# Reading a nanobody interface on CheD

The surface this nanobody covers is made mostly of loops, with exposed hydrophobic side chains lying among charged ones. It belongs to CheD, a probable chemoreceptor glutamine deamidase from Burkholderiales. Every structure and binding effect here is computed, and none comes from a laboratory measurement.

Target sequence: MRSRLTEAAVHHREPVSGFVQPRQGHALNLLAGQLYFGTQAGTVRTLLGSCVALVLWHPQRRIGAMCHYLLPGRQRRDGSPDARFGDEAIGLLLHAIERSSTRPADFQTHLYGGADTMPGRDGPNFNIGERNIAIGCELIDHHGFDLQAVDVGDFVPRTVTLDLQAGRIEVRRGHSSRQAIRRIQQR

Starting nanobody: EVQLVESGGGLVQPGGSLRLSCAASDYTFEILAMGWYRQAPGKGREFVAAIYLGGETEYADSVKGRFTISRDNSKNTVYLQMNSLRAEDTAVYYCAAVYNEAIGELYWGQGTQVTVSS

A model of the two together, with the target as the first chain:
Amino acid sequence: MRSRLTEAAVHHREPVSGFVQPRQGHALNLLAGQLYFGTQAGTVRTLLGSCVALVLWHPQRRIGAMCHYLLPGRQRRDGSPDARFGDEAIGLLLHAIERSSTRPADFQTHLYGGADTMPGRDGPNFNIGERNIAIGCELIDHHGFDLQAVDVGDFVPRTVTLDLQAGRIEVRRGHSSRQAIRRIQQR
Amino acid sequence: EVQLVESGGGLVQPGGSLRLSCAASDYTFEILAMGWYRQAPGKGREFVAAIYLGGETEYADSVKGRFTISRDNSKNTVYLQMNSLRAEDTAVYYCAAVYNEAIGELYWGQGTQVTVSS
């Protein structure tokens, strides 16, 4: 069972990246390559396997933010930034932070996801989760985000919810099995 | 349903070349990485090469400089150009893919035989 990339999403030909805005107070299910930055959402939720979310909360301005990236980066960039790539996703959040007259250090910062897609293998390749964790950690440190929570790696899927009304970030871990991970990604 | 279909294997003399292809049949899922593994008789399956959604590539040390992986984004197809083939390259070559919607699992093709022999 999945809340898959629906046939409707395929038919729309809509961008798979970029900032999305829900109606005031409404829940947002953030898909891979999408971002949120603002005060309007009620909650922002995302489902993570090997992908990583950077989640931000500004307690004074009550600004919430989230990105959900698939891979650390790309060799060639053409045109607009693409939030499917971690360096570009975090860059887009940094731009939004600058435009809001806030600083990375003002945000309580959480990093989640990066489950290992190849448990028990020794090869360095196709370990997408580990690479996504690494770029997230590097950019958090480089830009001075206030990192408060990390729950990354292992072989478990995660559902992350940013509740802007409560000012709370929650993570729920799934089962540590390939079947459980597969079912979550297929939603 | 995802299916990976390999082609291009065969018999070749040492020093020769082959080009393997792998086409993914499902266009509705985002493919994060595609690549090749191989399995020689009596050995485990080993990594050969990979190409990622963003164009980055990786190679096993044993094939660097001799093998080149590339992709055709419009067709979800990857190619493995194998040059300067050696007897130790003899194996069944399997295409593999990682999809955004499949956590913790590679999808595999059925394999194509490559035999390097005089």

Numbering runs sequentially along each chain, with no antibody scheme, and residues are the nanobody's unless assigned to CheD. Each variant is built on the current lead and compared with it, beginning with the starting design.

## The CDR loops

G35 in CDR1 grazes CheD's F126, and E101 in CDR3 grazes CheD's R182. Would you call G35M+E101S beneficial, detrimental or neutral? Highly detrimental, by prediction. No reliable binding pose emerges. Methionine may not fit where glycine sat, but either edit could be responsible.

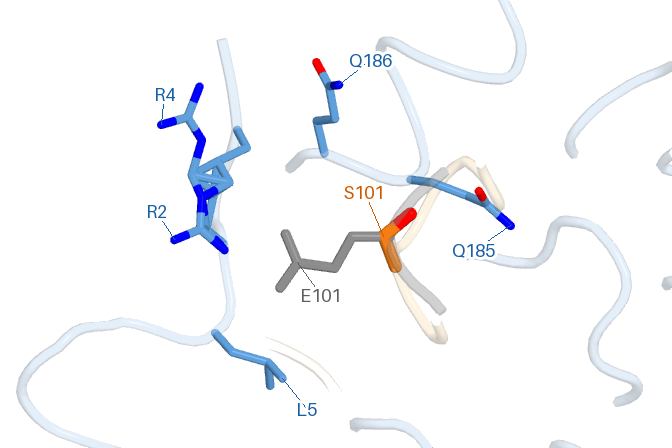
E101S, laid onto the earlier pose near CheD's R2, R4 and Q185, with the old side chain gray, the new one orange and target residues blue. Each close-up shows one of several predicted models, with close polar atoms joined by dashes; a bond that most other predictions lack is treated as absent in the text.

Next door, M34 also just brushes CheD's F126. Is the M34E variant a stronger binder than the current lead? No, it is predicted to be about equivalent. The pose shifts, but glutamate stays as marginal to the interface as methionine was, which may explain the indifference.

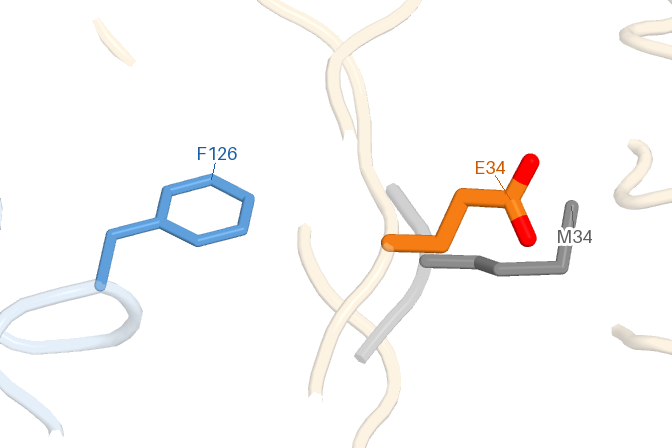
M34E beside CheD's F126.

L53 in CDR2 rests against CheD's L71 and F85. Say we introduce L53Y: gain, loss or no real change? A predicted loss. The variant has no dependable pose, perhaps because this hydrophobic patch accommodates leucine more easily than a large, rigid ring.

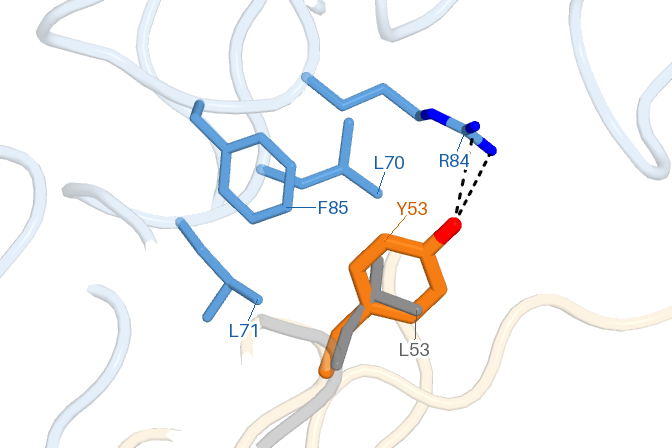
L53Y near CheD's L71 and F85.

G104 in CDR3 skims CheD's D116 and T117. Is the G104R variant a weaker or stronger partner? Much stronger, the prediction says, and it becomes the current lead. The arginine lies near CheD's R178, a like charge that cannot explain the gain. But the pose shifts: A96 meets CheD's F126, A102 meets CheD's L47, and E105 hydrogen-bonds to the backbone of CheD's S50. Replacing a flexible glycine may favor a loop shape that serves its neighbors.

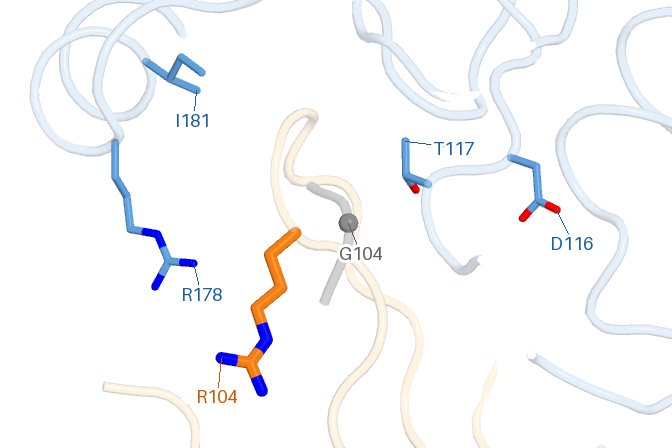
G104R among CheD's D116, T117, R178 and I181.

## Around CheD's L70, S50 and I128

L32 in CDR1 nestles against CheD's L70 and I128. Is L32G beneficial, detrimental or neutral? Severely detrimental, as modelled. No credible pose remains. Glycine probably leaves a hole between those hydrophobic side chains and loosens the loop.

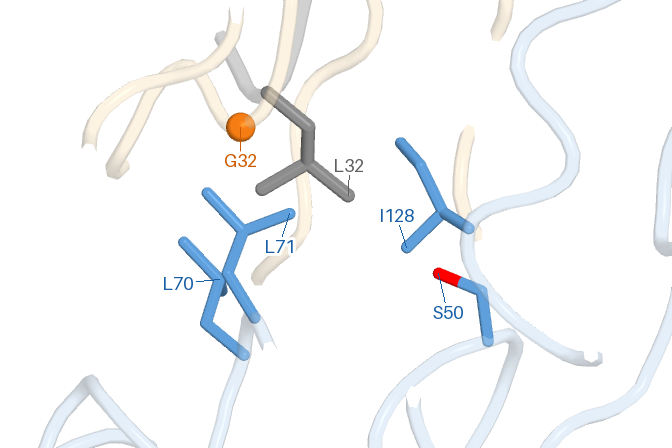
L32G near CheD's L70, L71 and I128.

N100 in CDR3 also touches CheD's L70. Does N100Y make a stronger binder? No, a far weaker one is predicted. Tyrosine keeps that contact and reaches CheD's A32, while A102 gains a backbone hydrogen bond with CheD's G49. Yet in the shifted pose E105 leaves CheD's T117, so making room for the ring may cost more than it earns.

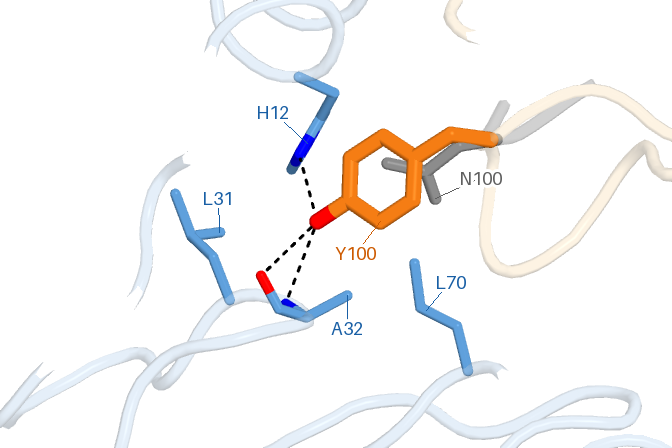
N100Y near CheD's A32 and L70, with the old binder laid onto the new pose.

R104 still sits near CheD's positive R178. Say we reverse its charge with R104D: gain, loss or no real change? A large computed loss. Aspartate hydrogen-bonds to CheD's S50 and touches its T117, while E105 loses its hold on both. Taken with G104R, this suggests that position 104 matters through how it places E105.

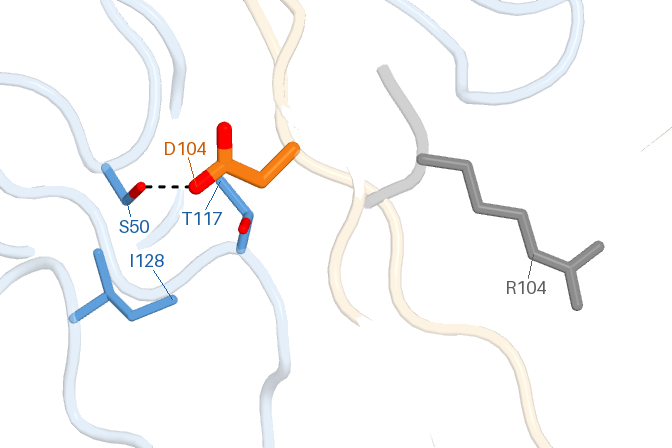
R104D near CheD's S50 and T117, with the old binder laid onto the new pose.

Y52 in CDR2 lies against CheD's L71, F126 and I128, and hydrogen-bonds to CheD's backbone at N125 and F126. Is the Y52N variant a weaker or stronger partner? Weaker, it appears from the prediction. Asparagine retains only the packing against CheD's F126, which Y37, A96 and V98 all lose as the pose moves. New contacts with CheD's P124 and L70 apparently cannot replace a side chain that offers both a broad ring and hydrogen bonding.

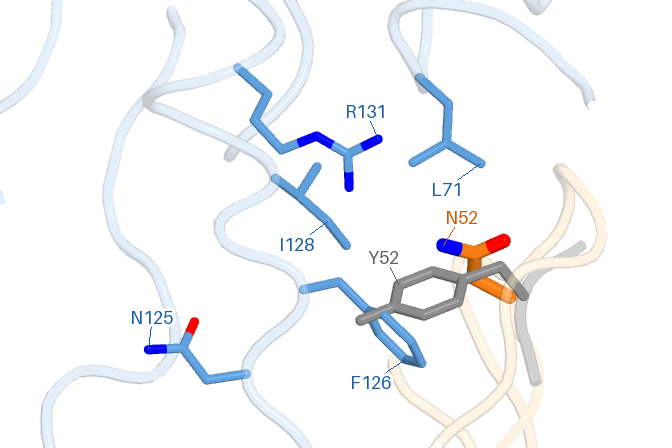
Y52N among CheD's L71, N125, F126 and I128.

## Toward CheD's C-terminal stretch

F29 in CDR1 leans on CheD's R182 and Q185. Which word fits F29I: beneficial, detrimental or neutral? Detrimental, by prediction. Isoleucine makes no lasting target contact, although L53 picks up CheD's R84 and I103 picks up CheD's P157. The smaller side chain may lack the ring's reach or support the loop less well.

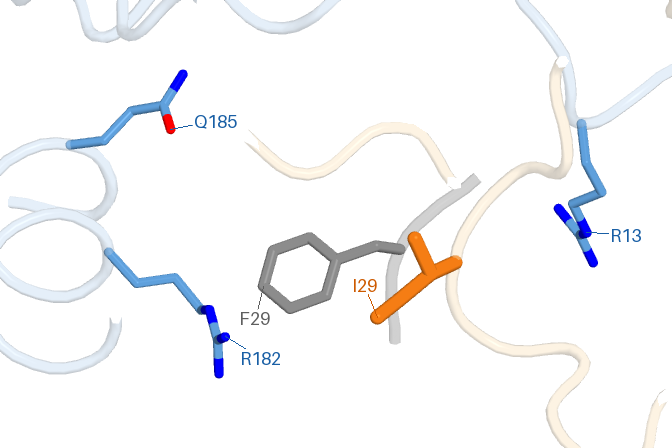
F29I near CheD's R13, R182 and Q185.

E58 in CDR2 touches CheD's N125, and I103 in CDR3 touches CheD's H175 and I181. Is E58N+I103H a stronger binder than the current lead? Yes, it is predicted to be stronger, and both edits carry forward. N58 has no steady partner, while H103 settles against CheD's L47 and P157. In the shifted pose, framework Y37 hydrogen-bonds to CheD's P124 backbone and R45 forms a salt bridge with CheD's D122. This reseating may help, but neither edit can claim the credit alone.

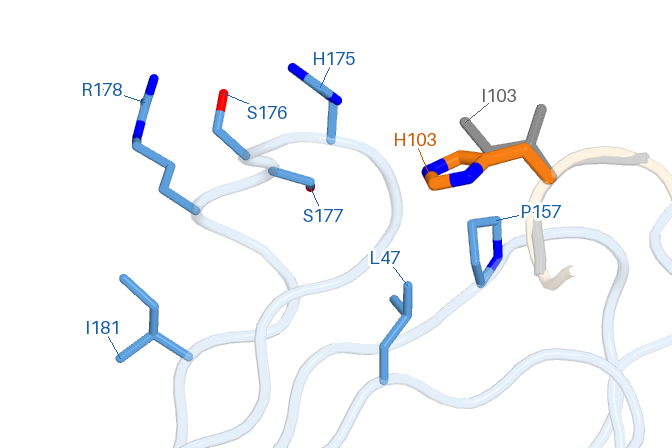
I103H among CheD's L47, P157, H175 and I181.

## CheD's loop from D116 to F126

L106 in CDR3 rests on CheD's M118. Say we make L106K: gain, loss or no real change? No real change is predicted, so leucine stays. Lysine forms a salt bridge with CheD's D116 and runs along its G123, P124 and N125. The Y37 hydrogen bond and R45 salt bridge disappear, suggesting an even trade.

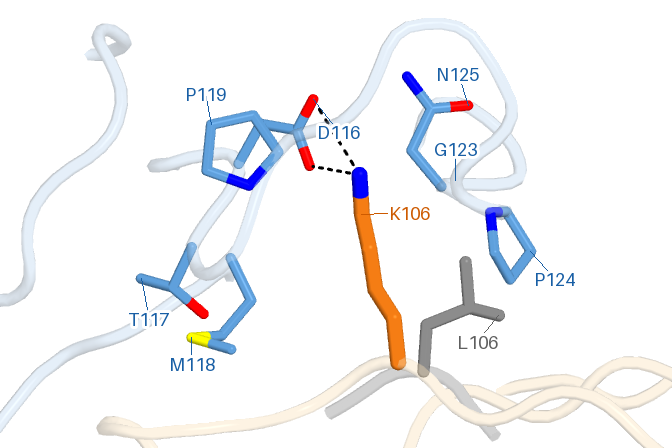
L106K near CheD's D116, M118 and P124.

A96, at the base of CDR3, touches CheD's F126. Is the A96V variant a weaker or stronger partner? Apparently neither, as modelled, and alanine stays. Valine meets the same ring, so a little extra bulk seems tolerable. The same Y37 and R45 bonds vanish, hinting that they contribute little.

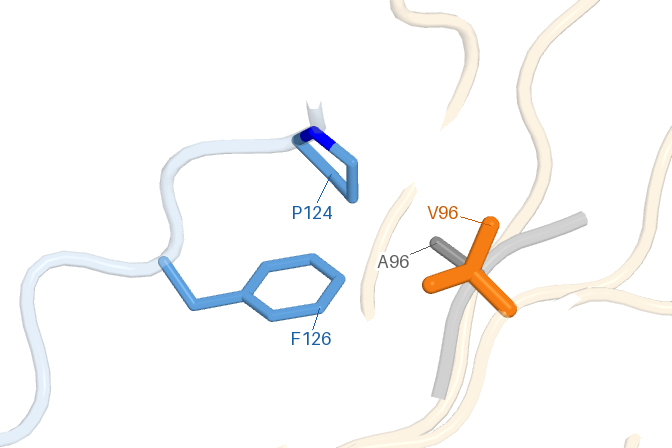
A96V beside CheD's P124 and F126.

## The patch by CheD's R84 and F85

E30 in CDR1 forms a salt bridge with CheD's R84. Is E30I beneficial, detrimental or neutral? Beneficial, by prediction, and this variant becomes the current lead. Isoleucine lies against CheD's L70, and the pose shifts to bring Y37 and W108 onto CheD's M118, while R45 loses its salt bridge. Burying hydrophobic surface plausibly pays better here than pairing charges that water can already satisfy.

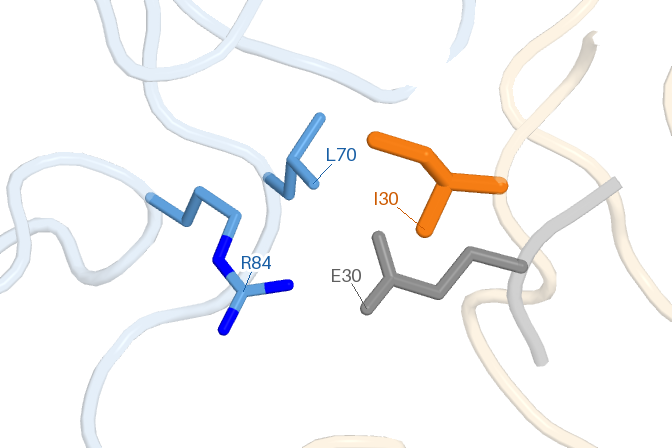
E30I beside CheD's L70 and R84.

Recall that G35 grazes CheD's F126 and L53 covers CheD's L71 and F85. Is G35D+L53P a stronger binder? No, it is computed to be far weaker. No trustworthy pose results. Aspartate might bury a charge and proline might distort CDR2, but we cannot separate the two.

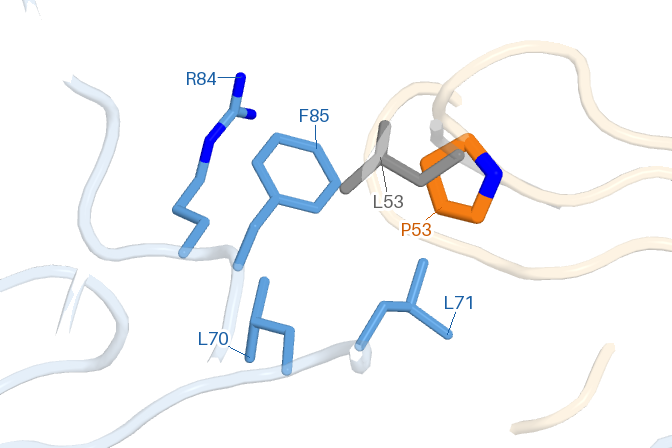
L53P, laid onto the earlier pose near CheD's L71 and F85.

E105 fits against CheD's G49, S50 and T117, hydrogen-bonding to that serine's backbone and side chain, while L53 occupies its usual patch. Say we introduce L53D+E105N: gain, loss or no real change? A large predicted loss. The complex has no convincing pose. A charge on a hydrophobic patch could be responsible, as could a shorter, neutral side chain at position 105.

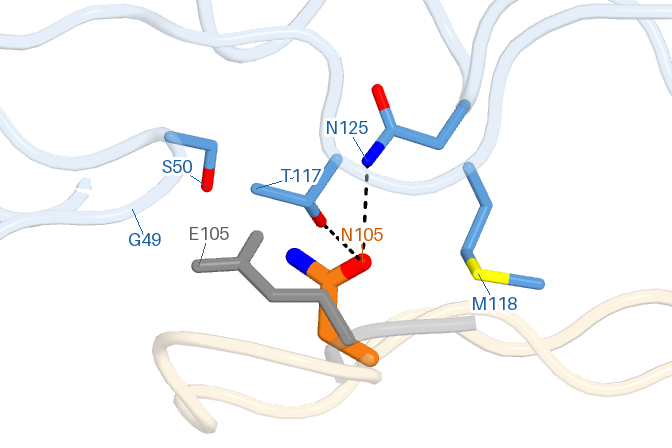
E105N near CheD's G49, S50 and T117.

## Around CheD's M118 and F126

In the current lead, now carrying I30, L106 still rests on CheD's M118. Does L106K make a weaker or stronger partner here? Weaker, the prediction suggests. Lysine again pairs with CheD's D116 and adds hydrogen bonds to CheD's backbone at M118 and P124. But the pose shifts, Y37 and W108 leave that methionine, and E105 packs less closely with CheD's S50. The same edit may cost more now because there is new packing to disturb.

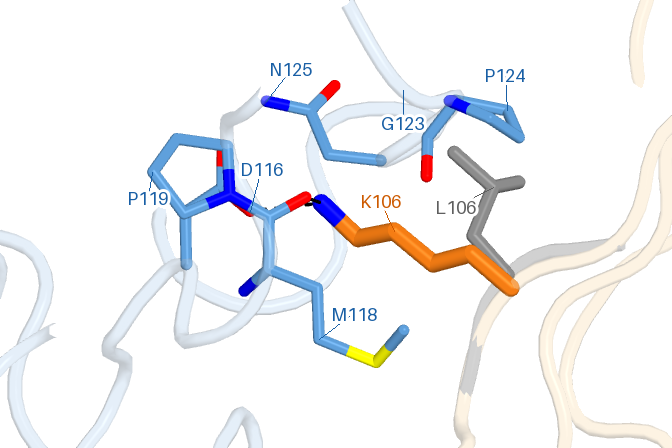
L106K near CheD's D116, M118 and P124, with the old binder laid onto the new pose.

A33 in CDR1 touches CheD's F126, and L106 remains on CheD's M118. Would you call A33V+L106K beneficial, detrimental or neutral? About neutral, as computed, so neither edit is kept. Valine reaches CheD's I128 as well as its F126, and lysine makes much the same bonds as before, though the shifted pose takes Y52 off CheD's I128. Since L106K alone is worse, valine's added packing may offset its cost.

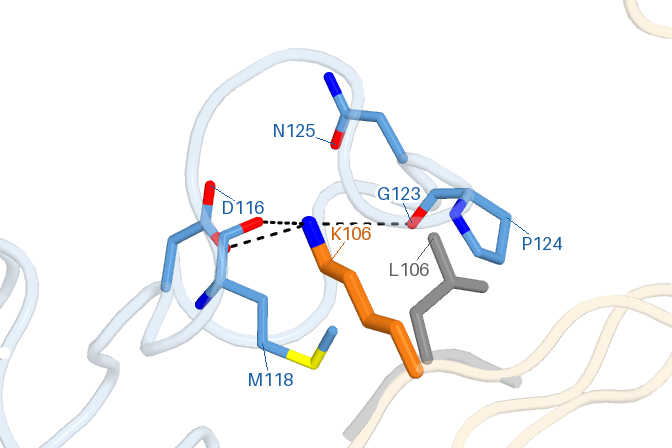
L106K in the double variant near CheD's D116, M118 and G123, with the old binder laid onto the new pose.

V98 in CDR3 sits against CheD's T117, F126 and I128. Is the V98L variant a stronger binder? No, it is predicted to be weaker. Leucine keeps the same partners, and the pose shifts to bring N100 onto CheD's L70. The contacts do not explain the loss, though the longer side chain may fit less snugly.

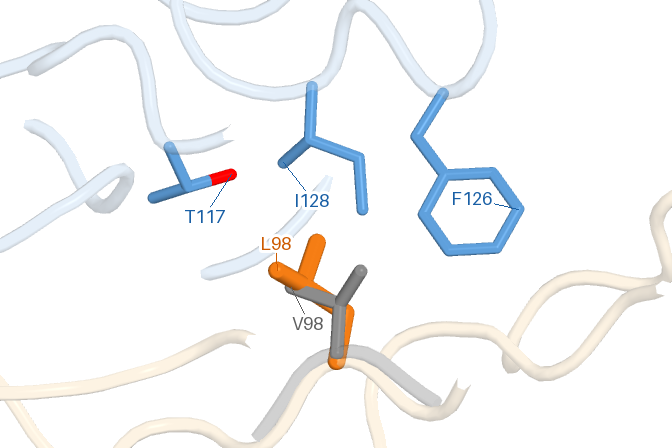
V98L among CheD's T117, F126 and I128.

## The whole interface

The best design carries E30I+E58N+I103H+G104R. Its interface is modelled with confidence, and it is predicted to bind far better than the start.

Final nanobody: EVQLVESGGGLVQPGGSLRLSCAASDYTFIILAMGWYRQAPGKGREFVAAIYLGGETNYADSVKGRFTISRDNSKNTVYLQMNSLRAEDTAVYYCAAVYNEAHRELYWGQGTQVTVSS

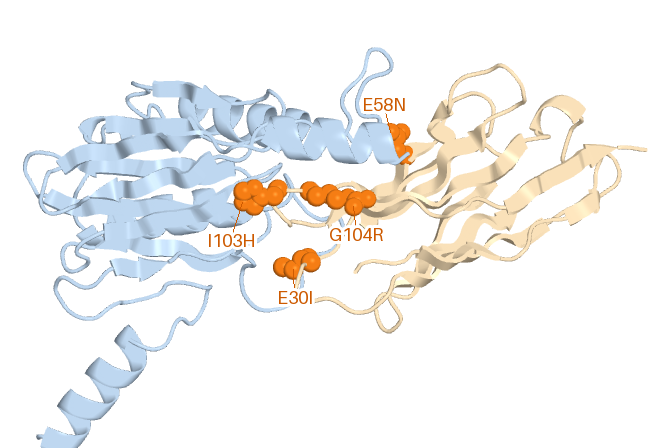
The final complex, with CheD pale blue, the nanobody pale orange and side chains that differ from the start as orange spheres.

So what does CheD want from a binder? The predictions favor closely fitted hydrophobic cover. CheD's F126 is surrounded by small side chains at A33, A50, A96 and V98, and by the rings of Y37 and Y52. Aliphatic I30, L32 and L53 cover the patch formed by CheD's L70, L71, F85 and I128, while Y37, L106 and W108 gather on CheD's M118.

They also favor glutamate at 105, hydrogen-bonded to CheD's S50, with arginine preferred to glycine or aspartate at 104. N58 and H103 are supported only as a pair.

The predictions argue against shrinking F29, L32 or Y52, and against enlarging L53, V98 or N100. They also warn against adding a salt bridge or hydrogen bond that displaces a well-seated neighbor, so judge each edit by what happens across the whole interface.